The target was the monooxygenase ycnE from Bacteroidota.

Target sequence: MKVYLTAILKAVPAHREEVLALLLEMVEASRKEEVCIQYDLHQVNSDENQFIFYEIWEDQAGLDAHNQQPYIVAFGKVAGEKLQETPQIIAMNKIA

Starting antibody Fv, numbered sequentially along each chain: VH: EVQLVQSGAEVKKPGESLKISCKGSGYSLTPYSIGWVRQMPGKGLEWMGLIFLGDSDTEYSPSFQGQVTISADKSITTAYLQWSSLKASDTAMYYCARIDIFKFGRIESWGQGTLVTVSS VL: DIVMTQTPLSSPVTLGQPASISCRSSQSRRGSDGLYSLSWLQQRPGQPPRLLIYEASKRLSGVPDRFSGSGAGTDFTLKISRVEAEDVGVYYCMQSDGLLYTFGGGTKVEIK

A model of the two together, with the target as the first chain:
Amino acid sequence: MKVYLTAILKAVPAHREEVLALLLEMVEASRKEEVCIQYDLHQVNSDENQFIFYEIWEDQAGLDAHNQQPYIVAFGKVAGEKLQETPQIIAMNKIA
Amino acid sequence: EVQLVQSGAEVKKPGESLKISCKGSGYSLTPYSIGWVRQMPGKGLEWMGLIFLGDSDTEYSPSFQGQVTISADKSITTAYLQWSSLKASDTAMYYCARIDIFKFGRIESWGQGTLVTVSS
Amino acid sequence: DIVMTQTPLSSPVTLGQPASISCRSSQSRRGSDGLYSLSWLQQRPGQPPRLLIYEASKRLSGVPDRFSGSGAGTDFTLKISRVEAEDVGVYYCMQSDGLLYTFGGGTKVEIK
């Protein structure tokens, strides 16, 4: 069963460009994973420090494999310093 | 939801080696690391260190650096805590803990604990 | 090195009365203390710890609303508005930078 999720990140303003560069690298790497169906990055119009991922994974095992990728772990290790707050991760059901 | 299941209680003698395990099962929306916490009889909680399953990188509390080895096998989502030579002062309850990598102070869930008794 | 100091060490409480537990950190974790460093844990007798409060004041889903957390910087408080028998146990504050974790010494809540 496919996994649909949205991730919301708020960069510390002084680190915004650095965070964006890291997120773009994650997009490129994540899209190469066989289990990745969709991995789109957006910047919030009303707050340029906010970034939103929309993600679709083949199944939970696919998401588990993604979450163990070294580039995901590497971002996690610096995220506390570079984000204003913990990312909000929202699991969703597709209705339409 | 990830559940953590630890290996069973151990009774050991000083000088013996020991490796205890913590297996994660279930579903997670986010990546997590596994940490280890010691609780000596009648005492509080002590942070020992953690391991990132994705790259096997470890971070030890200064008090436990060189005293224990934390390792993992990510293919079975399992972390290990290991002593090369146990001491009587290692007698304690050992908990593993799930730490969401993106939720930097939150311990999501705890294992049931492994009681280690070291006596002659 | 961060030191977390909890007071009191023991809090005997009459059923239905409030309890208040203080936690003081030796230093403030970075200027954005809302970056989620302070948690409160409950350990009932014979059980592993469980999370009650995260980010100083946010109650984990399923935790009764009689538990509340407050504070910022170096001074934090956990309050139980009306202590029930099931609230007996040891409470710990915890602070983290994501890699290193520090626990307070614990406060035993018991019914007198």
């Amino acid at each position: 069963m496919k996994v649909y999720l949205t991730a919301i990140l708020k960069a510390v303003p002084a680190h915004r460009e650095e965070v964006l560069a890291l997120l773009l690298e994650m997009v490129e790497a994540s899209r190469k994973e066989e289990v990745c169906i969709q991995y789109d990055l957006h910047q919030v119009n009303s707050d340029e420090n906010q970034f939103i991922f929309y993600e679709i994974w083949e199944d939970q095992a696919g998401l588990d494999a993604h979450n163990q990728q070294p580039y995901i772990v590497a971002f996690g290790k610096v995220a506390g310093e570079k984000l204003q707050e913990t990312p909000q991760i929202i699991a969703m059901n597709k209705i339409a | 939801e990830v559940q953590l299941v630890q290996s069973g209680a151990e009774v050991k003698k000083p000088g013996e080696s020991l490796k205890i395990s913590c297996k994660g099962s279930g579903y997670s929306l986010t990546p997590y690391s596994i940490g280890w916490v010691r609780q000596m009889p009648g005492k509080g909680l002590e942070w020992m260190g953690l391991i990132f399953l994705g790259d096997s990188d470890t971070e030890y509390s200064p008090s436990f650096q060189g005293q224990v080895t934390i390792s993992a096998d990510k293919s079975i989502t399992t972390a290990y805590l290991q002593w090369s030579s146990l001491k009587a002062s290692d007698t304690a309850m050992y908990y593993c803990a799930r730490i969401d990598i993106f939720k930097f102070g939150r311990i999501e869930s705890w294992g049931q604990g492994t009681l280690v008794t070291v006596s002659s | 090195d961060i030191v977390m100091t909890q007071t009191p060490l023991s809090s005997p409480v009459t059923l239905g009365q409030p309890a208040s537990i203080s936690c003081r950190s030796s230093q403030s974790r970075r200027g954005s203390d809302g970056l989620y460093s302070l948690s409160w844990l409950q350990q009932r007798p014979g059980q592993p710890p469980r999370l009650l409060i995260y980010e100083a004041s946010k109650r984990l889903s399923g935790v009764p609303d009689r538990f509340s957390g407050s504070g910022a910087g170096t001074d934090f408080t956990l309050k139980i508005s009306r202590v029930e028998a099931e609230d007996v146990g040891v409470y710990y504050c915890m602070q983290s930078d994501g890699l290193l974790y520090t626990f307070g010494g614990g406060t035993k809540v018991e019914i007198k």

All structures and binding outcomes here were computed predictions, with no experiment behind them.

Round 1 looked at heavy-chain Leu29Ser with light-chain Tyr36His, and the predicted call was no real change in binding. Serine kept the backbone hydrogen bond to target Asn67 but lost leucine's packing against Ile89 and Ala91, suggesting that this packing was dispensable. Light-chain position 36 made no lasting contact either way. The starting design remained the incumbent, the best so far.

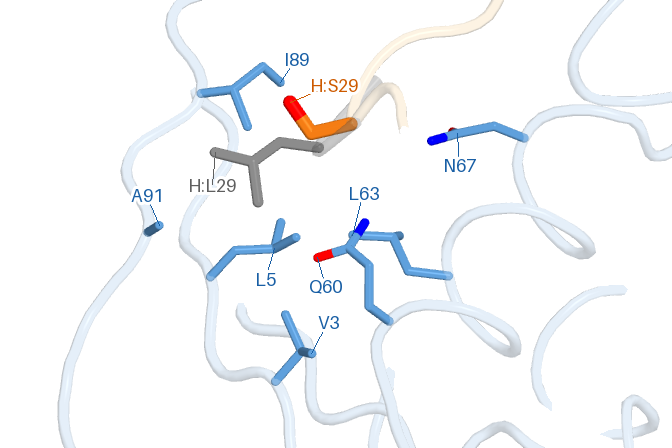
Heavy-chain Leu29Ser, with the old side chain gray, the new one orange, and target residues including Asn67, Ile89 and Ala91 blue. Dashes in these pictures mark polar contacts in a single prediction; the discussion ignores those that don't recur across predictions.

In round 2, light-chain Arg30Lys seemed neutral for predicted binding and was set aside. It exchanged one positive side chain for another in CDR-L1, and neither steadily touched the target.

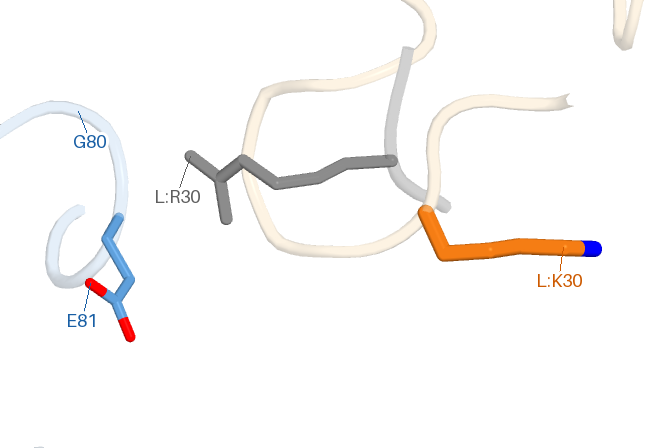
Light-chain Arg30Lys with target Gly80 and Glu81.

Light-chain Leu35Thr, in round 3, left the modelled binder about as sticky as before. Threonine was smaller and more polar, but neither residue engaged the target from this CDR-L1 position, and leucine stayed.

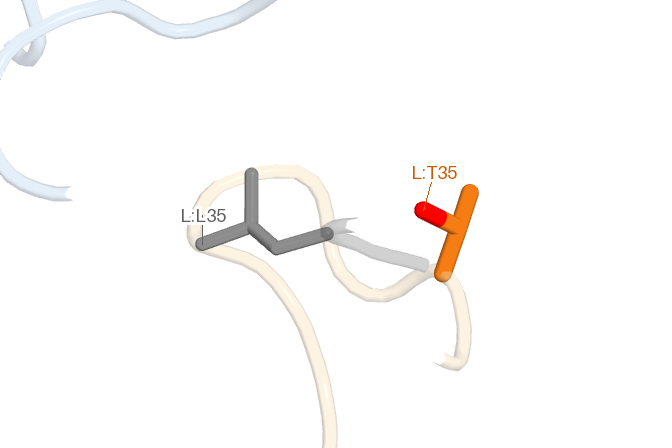
Light-chain Leu35Thr, with the old binder laid onto the new pose and no target residue near enough to draw.

Round 4's heavy-chain Ile101Leu merited a look because it greatly improved predicted binding. In CDR-H3, isoleucine had rested only against target Gly76, whereas leucine also reached Val73, one helical turn away. Nearby, heavy-chain Phe104 gained contact with target Leu83. Leucine branches farther from the backbone, which probably let it fit better over the surface that glycine left open. This variant became the incumbent.

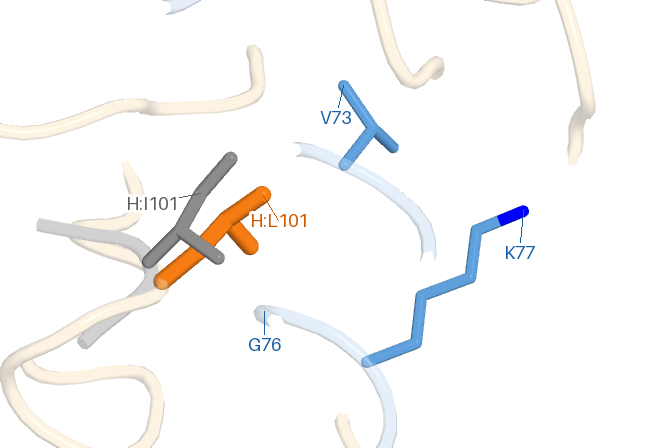
Heavy-chain Ile101Leu with target Val73, Gly76 and Lys77.

The substitution in round 5 was light-chain Asp33Asn, and the computed verdict was stabilizing for binding. Aspartate had only grazed target Gln84 and Glu85. Asparagine formed hydrogen bonds to the backbone of target Gly80 and Leu83, which light-chain Ser32 gave up along with its packing against target Glu81. An amide can donate hydrogen bonds to backbone carbonyls, as a carboxylate cannot, and removing a negative charge near glutamates may also have helped. The substitution was carried forward.

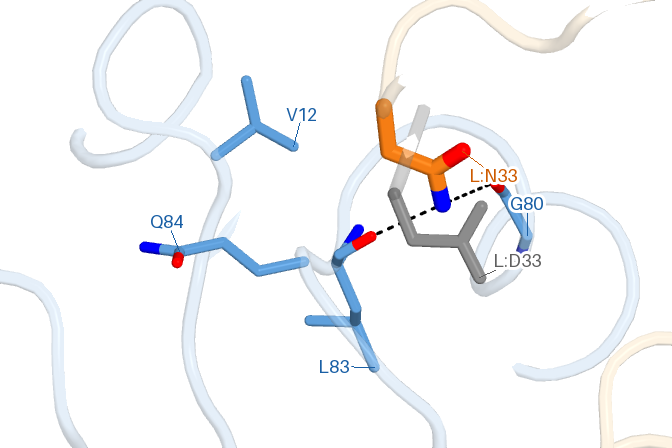
Light-chain Asp33Asn with target Gly80, Leu83 and Gln84, the old binder laid onto the new pose.

With heavy-chain Asp57Asn and Phe104Leu included in round 6, the binder was predicted to underperform the incumbent. Neutralizing position 57 in CDR-H2 broke its salt bridge to target Lys77. In CDR-H3, the phenyl ring had covered target Ala79, Gly80, Leu83, Glu85 and Thr86, while leucine held none of them steadily. Either loss could have been responsible, and both substitutions were dropped.

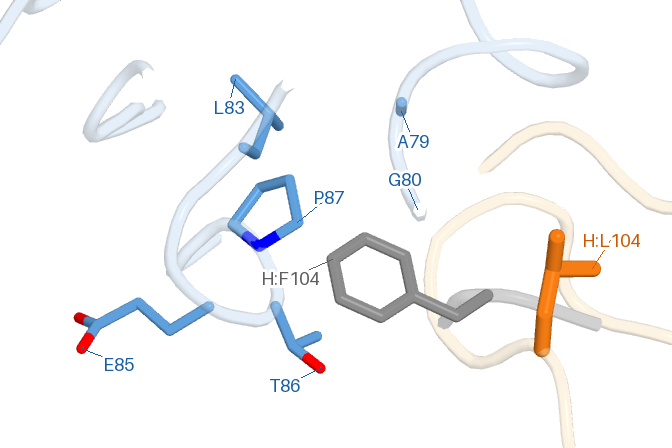
Heavy-chain Phe104Leu with target Ala79, Gly80, Leu83, Glu85 and Thr86.

Round 7 examined heavy-chain Phe102Leu, and the prediction was essentially unchanged binding. Leucine kept this CDR-H3 position against target Phe75 and Pro87 but no longer reached Ile72 or Gly76. A smaller hydrophobic group apparently sufficed, though with no advantage, so phenylalanine was retained.

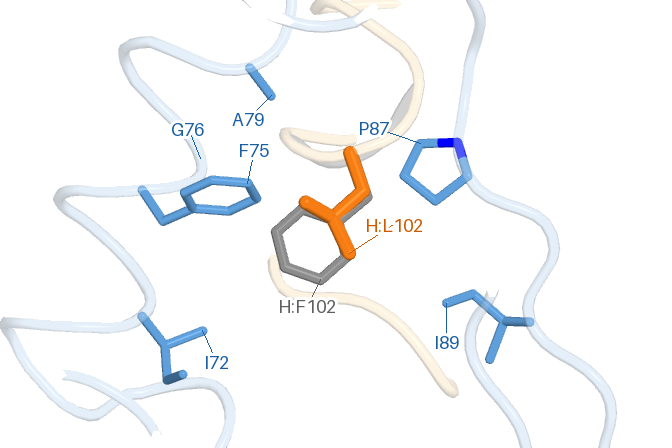
Heavy-chain Phe102Leu with target Ile72, Phe75, Gly76 and Pro87.

In round 8, heavy-chain Phe52Tyr and Phe104Trp together appeared neutral for modelled binding. Tyrosine lay against target Val73 and Lys77 just as phenylalanine had, while tryptophan preserved the contacts of position 104 and added target Pro87. Both sites seemed to accept another aromatic ring, but the incumbent stood.

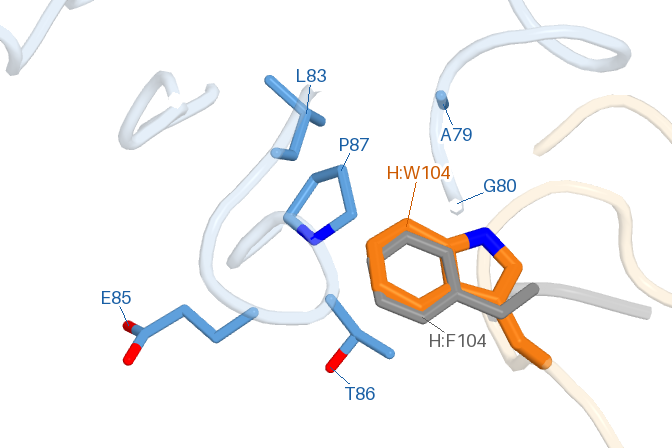
Heavy-chain Phe104Trp with target Ala79, Gly80, Leu83, Thr86 and Pro87.

Heavy-chain Lys103Ala, in round 9, rendered the modelled binder less sticky toward the target. Both residues merely brushed target Thr86, and the flanking heavy-chain phenylalanines even gained contacts, so the contacts did not explain the decline. Lysine might have contributed through longer-range attraction or the shape of CDR-H3, and it was kept.

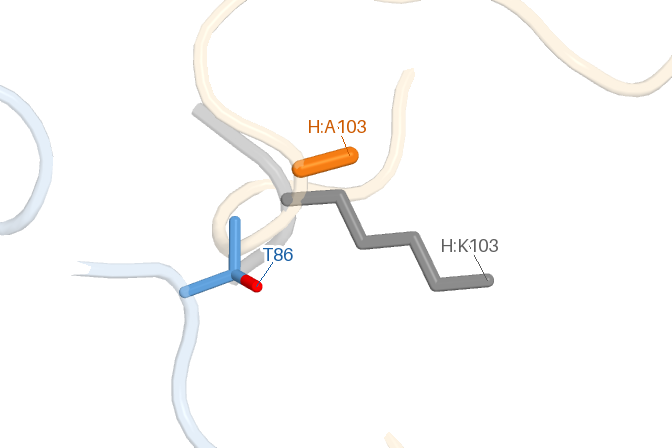
Heavy-chain Lys103Ala with target Thr86.

Round 10's heavy-chain Pro31Leu merited a look because it severely impaired predicted binding. Proline in CDR-H1 had nestled against target Asn67 and Ile72. Leucine instead met Gln68, Ile72 and Val73, and heavy-chain Phe102 lost its hold on target Phe75. The compact, rigid proline ring plausibly maintained a fit that a longer side chain disturbed, even in a neighboring loop. The substitution was discarded.

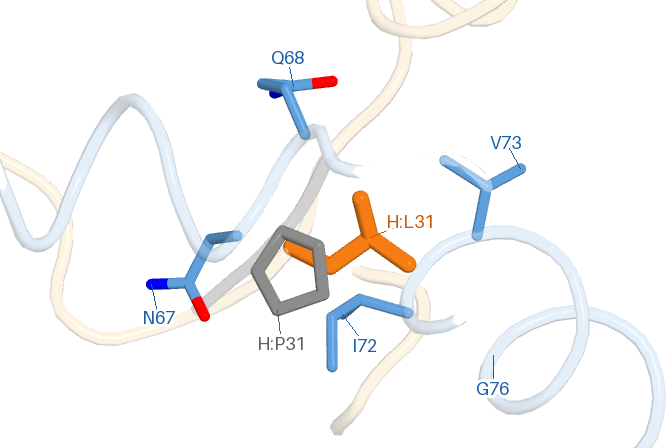
Heavy-chain Pro31Leu with target Asn67, Gln68, Ile72 and Val73.

The substitution in round 11 was heavy-chain Gly54Ala, and the computed verdict was neutral for binding. The backbone hydrogen bond from CDR-H2 to target Gln68 survived, and the added methyl group touched Gln68 and Val73. However, heavy-chain Asp55 lost its salt bridge to target Lys77. Gain and loss may have cancelled, and glycine stayed.

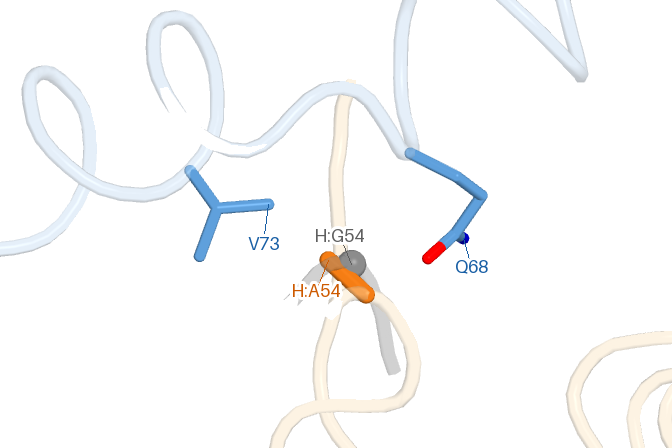
Heavy-chain Gly54Ala with target Gln68 and Val73.

With heavy-chain Phe104Lys included in round 12, the binder was expected to fall short of the incumbent. The ring's broad contact with the target's helix end and adjoining loop shrank to a glancing touch on Gly80. New hydrogen bonds from heavy-chain Phe102 and Arg106 to target Thr86 evidently did not compensate. Read alongside the leucine and tryptophan variants, this suggested that the site favored a flat aromatic face, and phenylalanine remained.

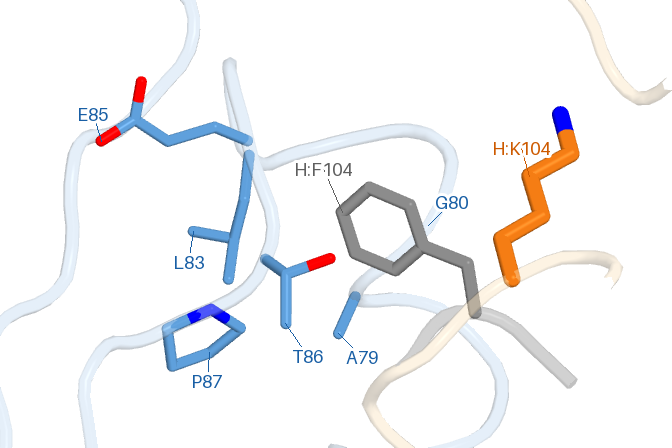
Heavy-chain Phe104Lys with target Ala79, Gly80, Leu83 and Thr86.

Round 13 looked at heavy-chain Tyr27Leu with heavy-chain Leu53His, and the predicted call was little effect on binding. Position 27 in CDR-H1 still leaned on target Gln60, and position 53 in CDR-H2 on target Gln68. These glutamine contacts seemed undemanding about side-chain chemistry. Neither substitution was adopted.

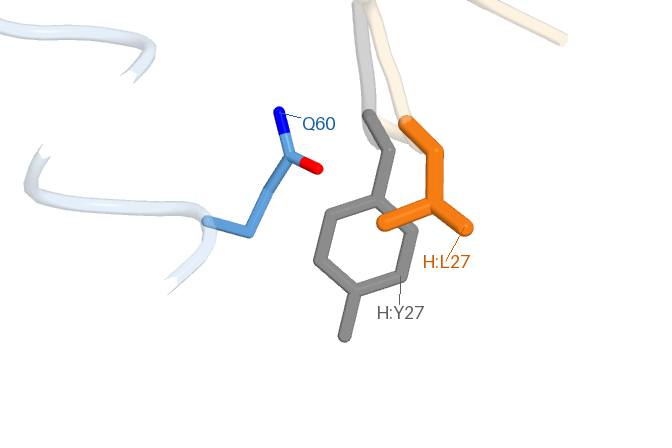
Heavy-chain Tyr27Leu with target Gln60.

In round 14, light-chain Gly98Asn and Leu99Phe together seemed to help predicted binding. Neither CDR-L3 position had previously held a contact. Now asparagine skimmed target Lys77 and phenylalanine packed against it. An aromatic ring can suit both the hydrocarbon stem and the charged tip of lysine, which offered a plausible explanation, although neither substitution was tested alone. Both entered the incumbent.

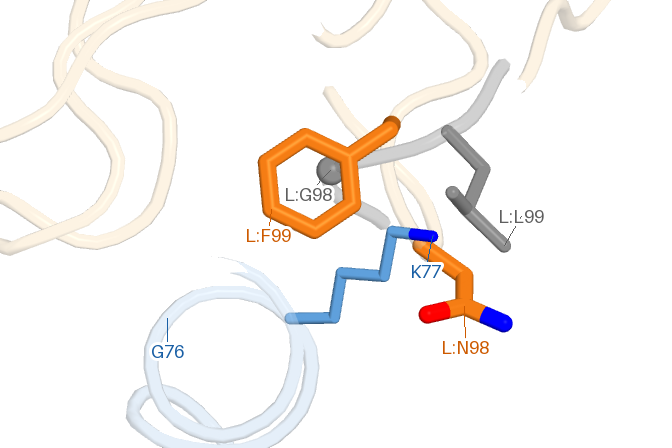
Light-chain Gly98Asn and Leu99Phe with target Gly76 and Lys77.

Light-chain Ser32Arg, in round 15, made the modelled binder neither appreciably more nor less sticky. Serine had scarcely reached target Glu81, whereas arginine formed a salt bridge with it. The cost of stripping water from the charges and fixing a flexible side chain may have offset that attraction. The incumbent kept serine.

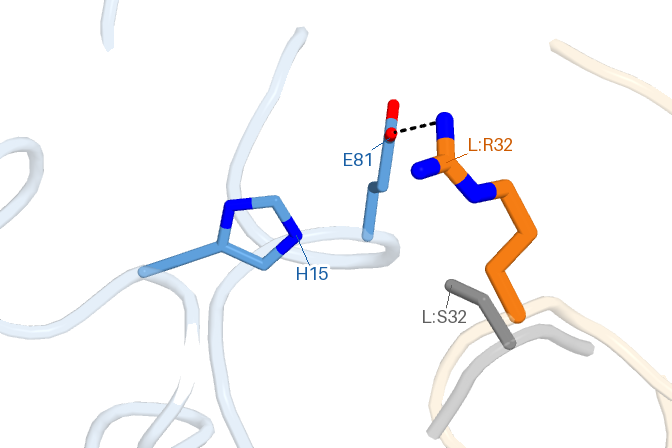
Light-chain Ser32Arg with target His15 and Glu81.

Round 16's heavy-chain Leu101Ile merited a look because it weakened predicted binding. Restoring isoleucine removed the contact with target Val73 and left only Gly76. New packing by heavy-chain Thr30 on target Ile89 and heavy-chain Lys103 on target Thr86 did not rescue it. The reversal supported the inference from round 4 that branching mattered here, and leucine was retained.

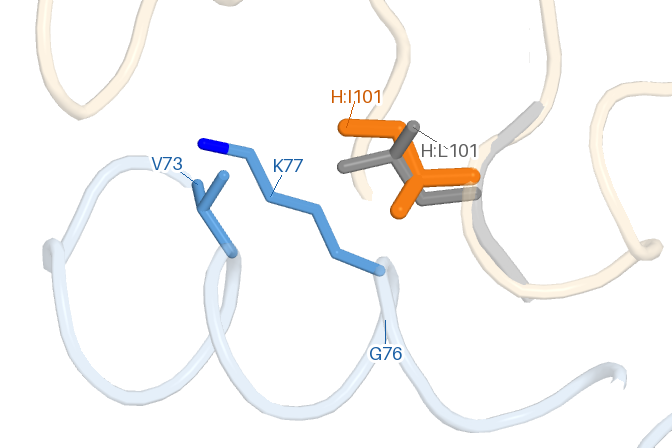
Heavy-chain Leu101Ile with target Val73, Gly76 and Lys77.

The best design overall was the incumbent from round 14, carrying heavy-chain Ile101Leu and light-chain Asp33Asn, Gly98Asn and Leu99Phe. It was predicted to bind far better than the start, with a confidently modelled interface.

Final sequence: VH: EVQLVQSGAEVKKPGESLKISCKGSGYSLTPYSIGWVRQMPGKGLEWMGLIFLGDSDTEYSPSFQGQVTISADKSITTAYLQWSSLKASDTAMYYCARIDLFKFGRIESWGQGTLVTVSS VL: DIVMTQTPLSSPVTLGQPASISCRSSQSRRGSNGLYSLSWLQQRPGQPPRLLIYEASKRLSGVPDRFSGSGAGTDFTLKISRVEAEDVGVYYCMQSDNFLYTFGGGTKVEIK

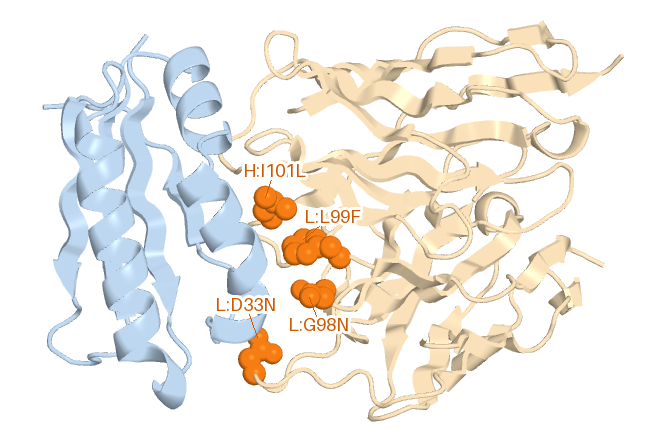
The whole final complex, with the target pale blue, the binder pale orange, and side chains that differ from the start as orange spheres.

Taken together, the predictions favored a binder that covered the target's helical surface from Ile72 to Gly80 and the loop beyond it. On the heavy chain, that meant leucine at 101 spanning target Val73 and Gly76, a hydrophobic residue at 102 against target Phe75 and Pro87, and an aromatic ring at 104. Light-chain position 33 did better with a neutral amide that could bond to the target backbone. The preferred design also surrounded target Lys77 with two acids, heavy-chain Asp55 and Asp57, and two rings, heavy-chain Phe52 and light-chain Phe99, though their separate contributions were unresolved.

The predictions argued for keeping heavy-chain Pro31 and Lys103, and for avoiding isoleucine at heavy-chain 101 and lysine, or probably other nonaromatic residues, at 104. They offered little reward for substitutions that stayed out of the target's reach or for an added salt bridge to target Glu81.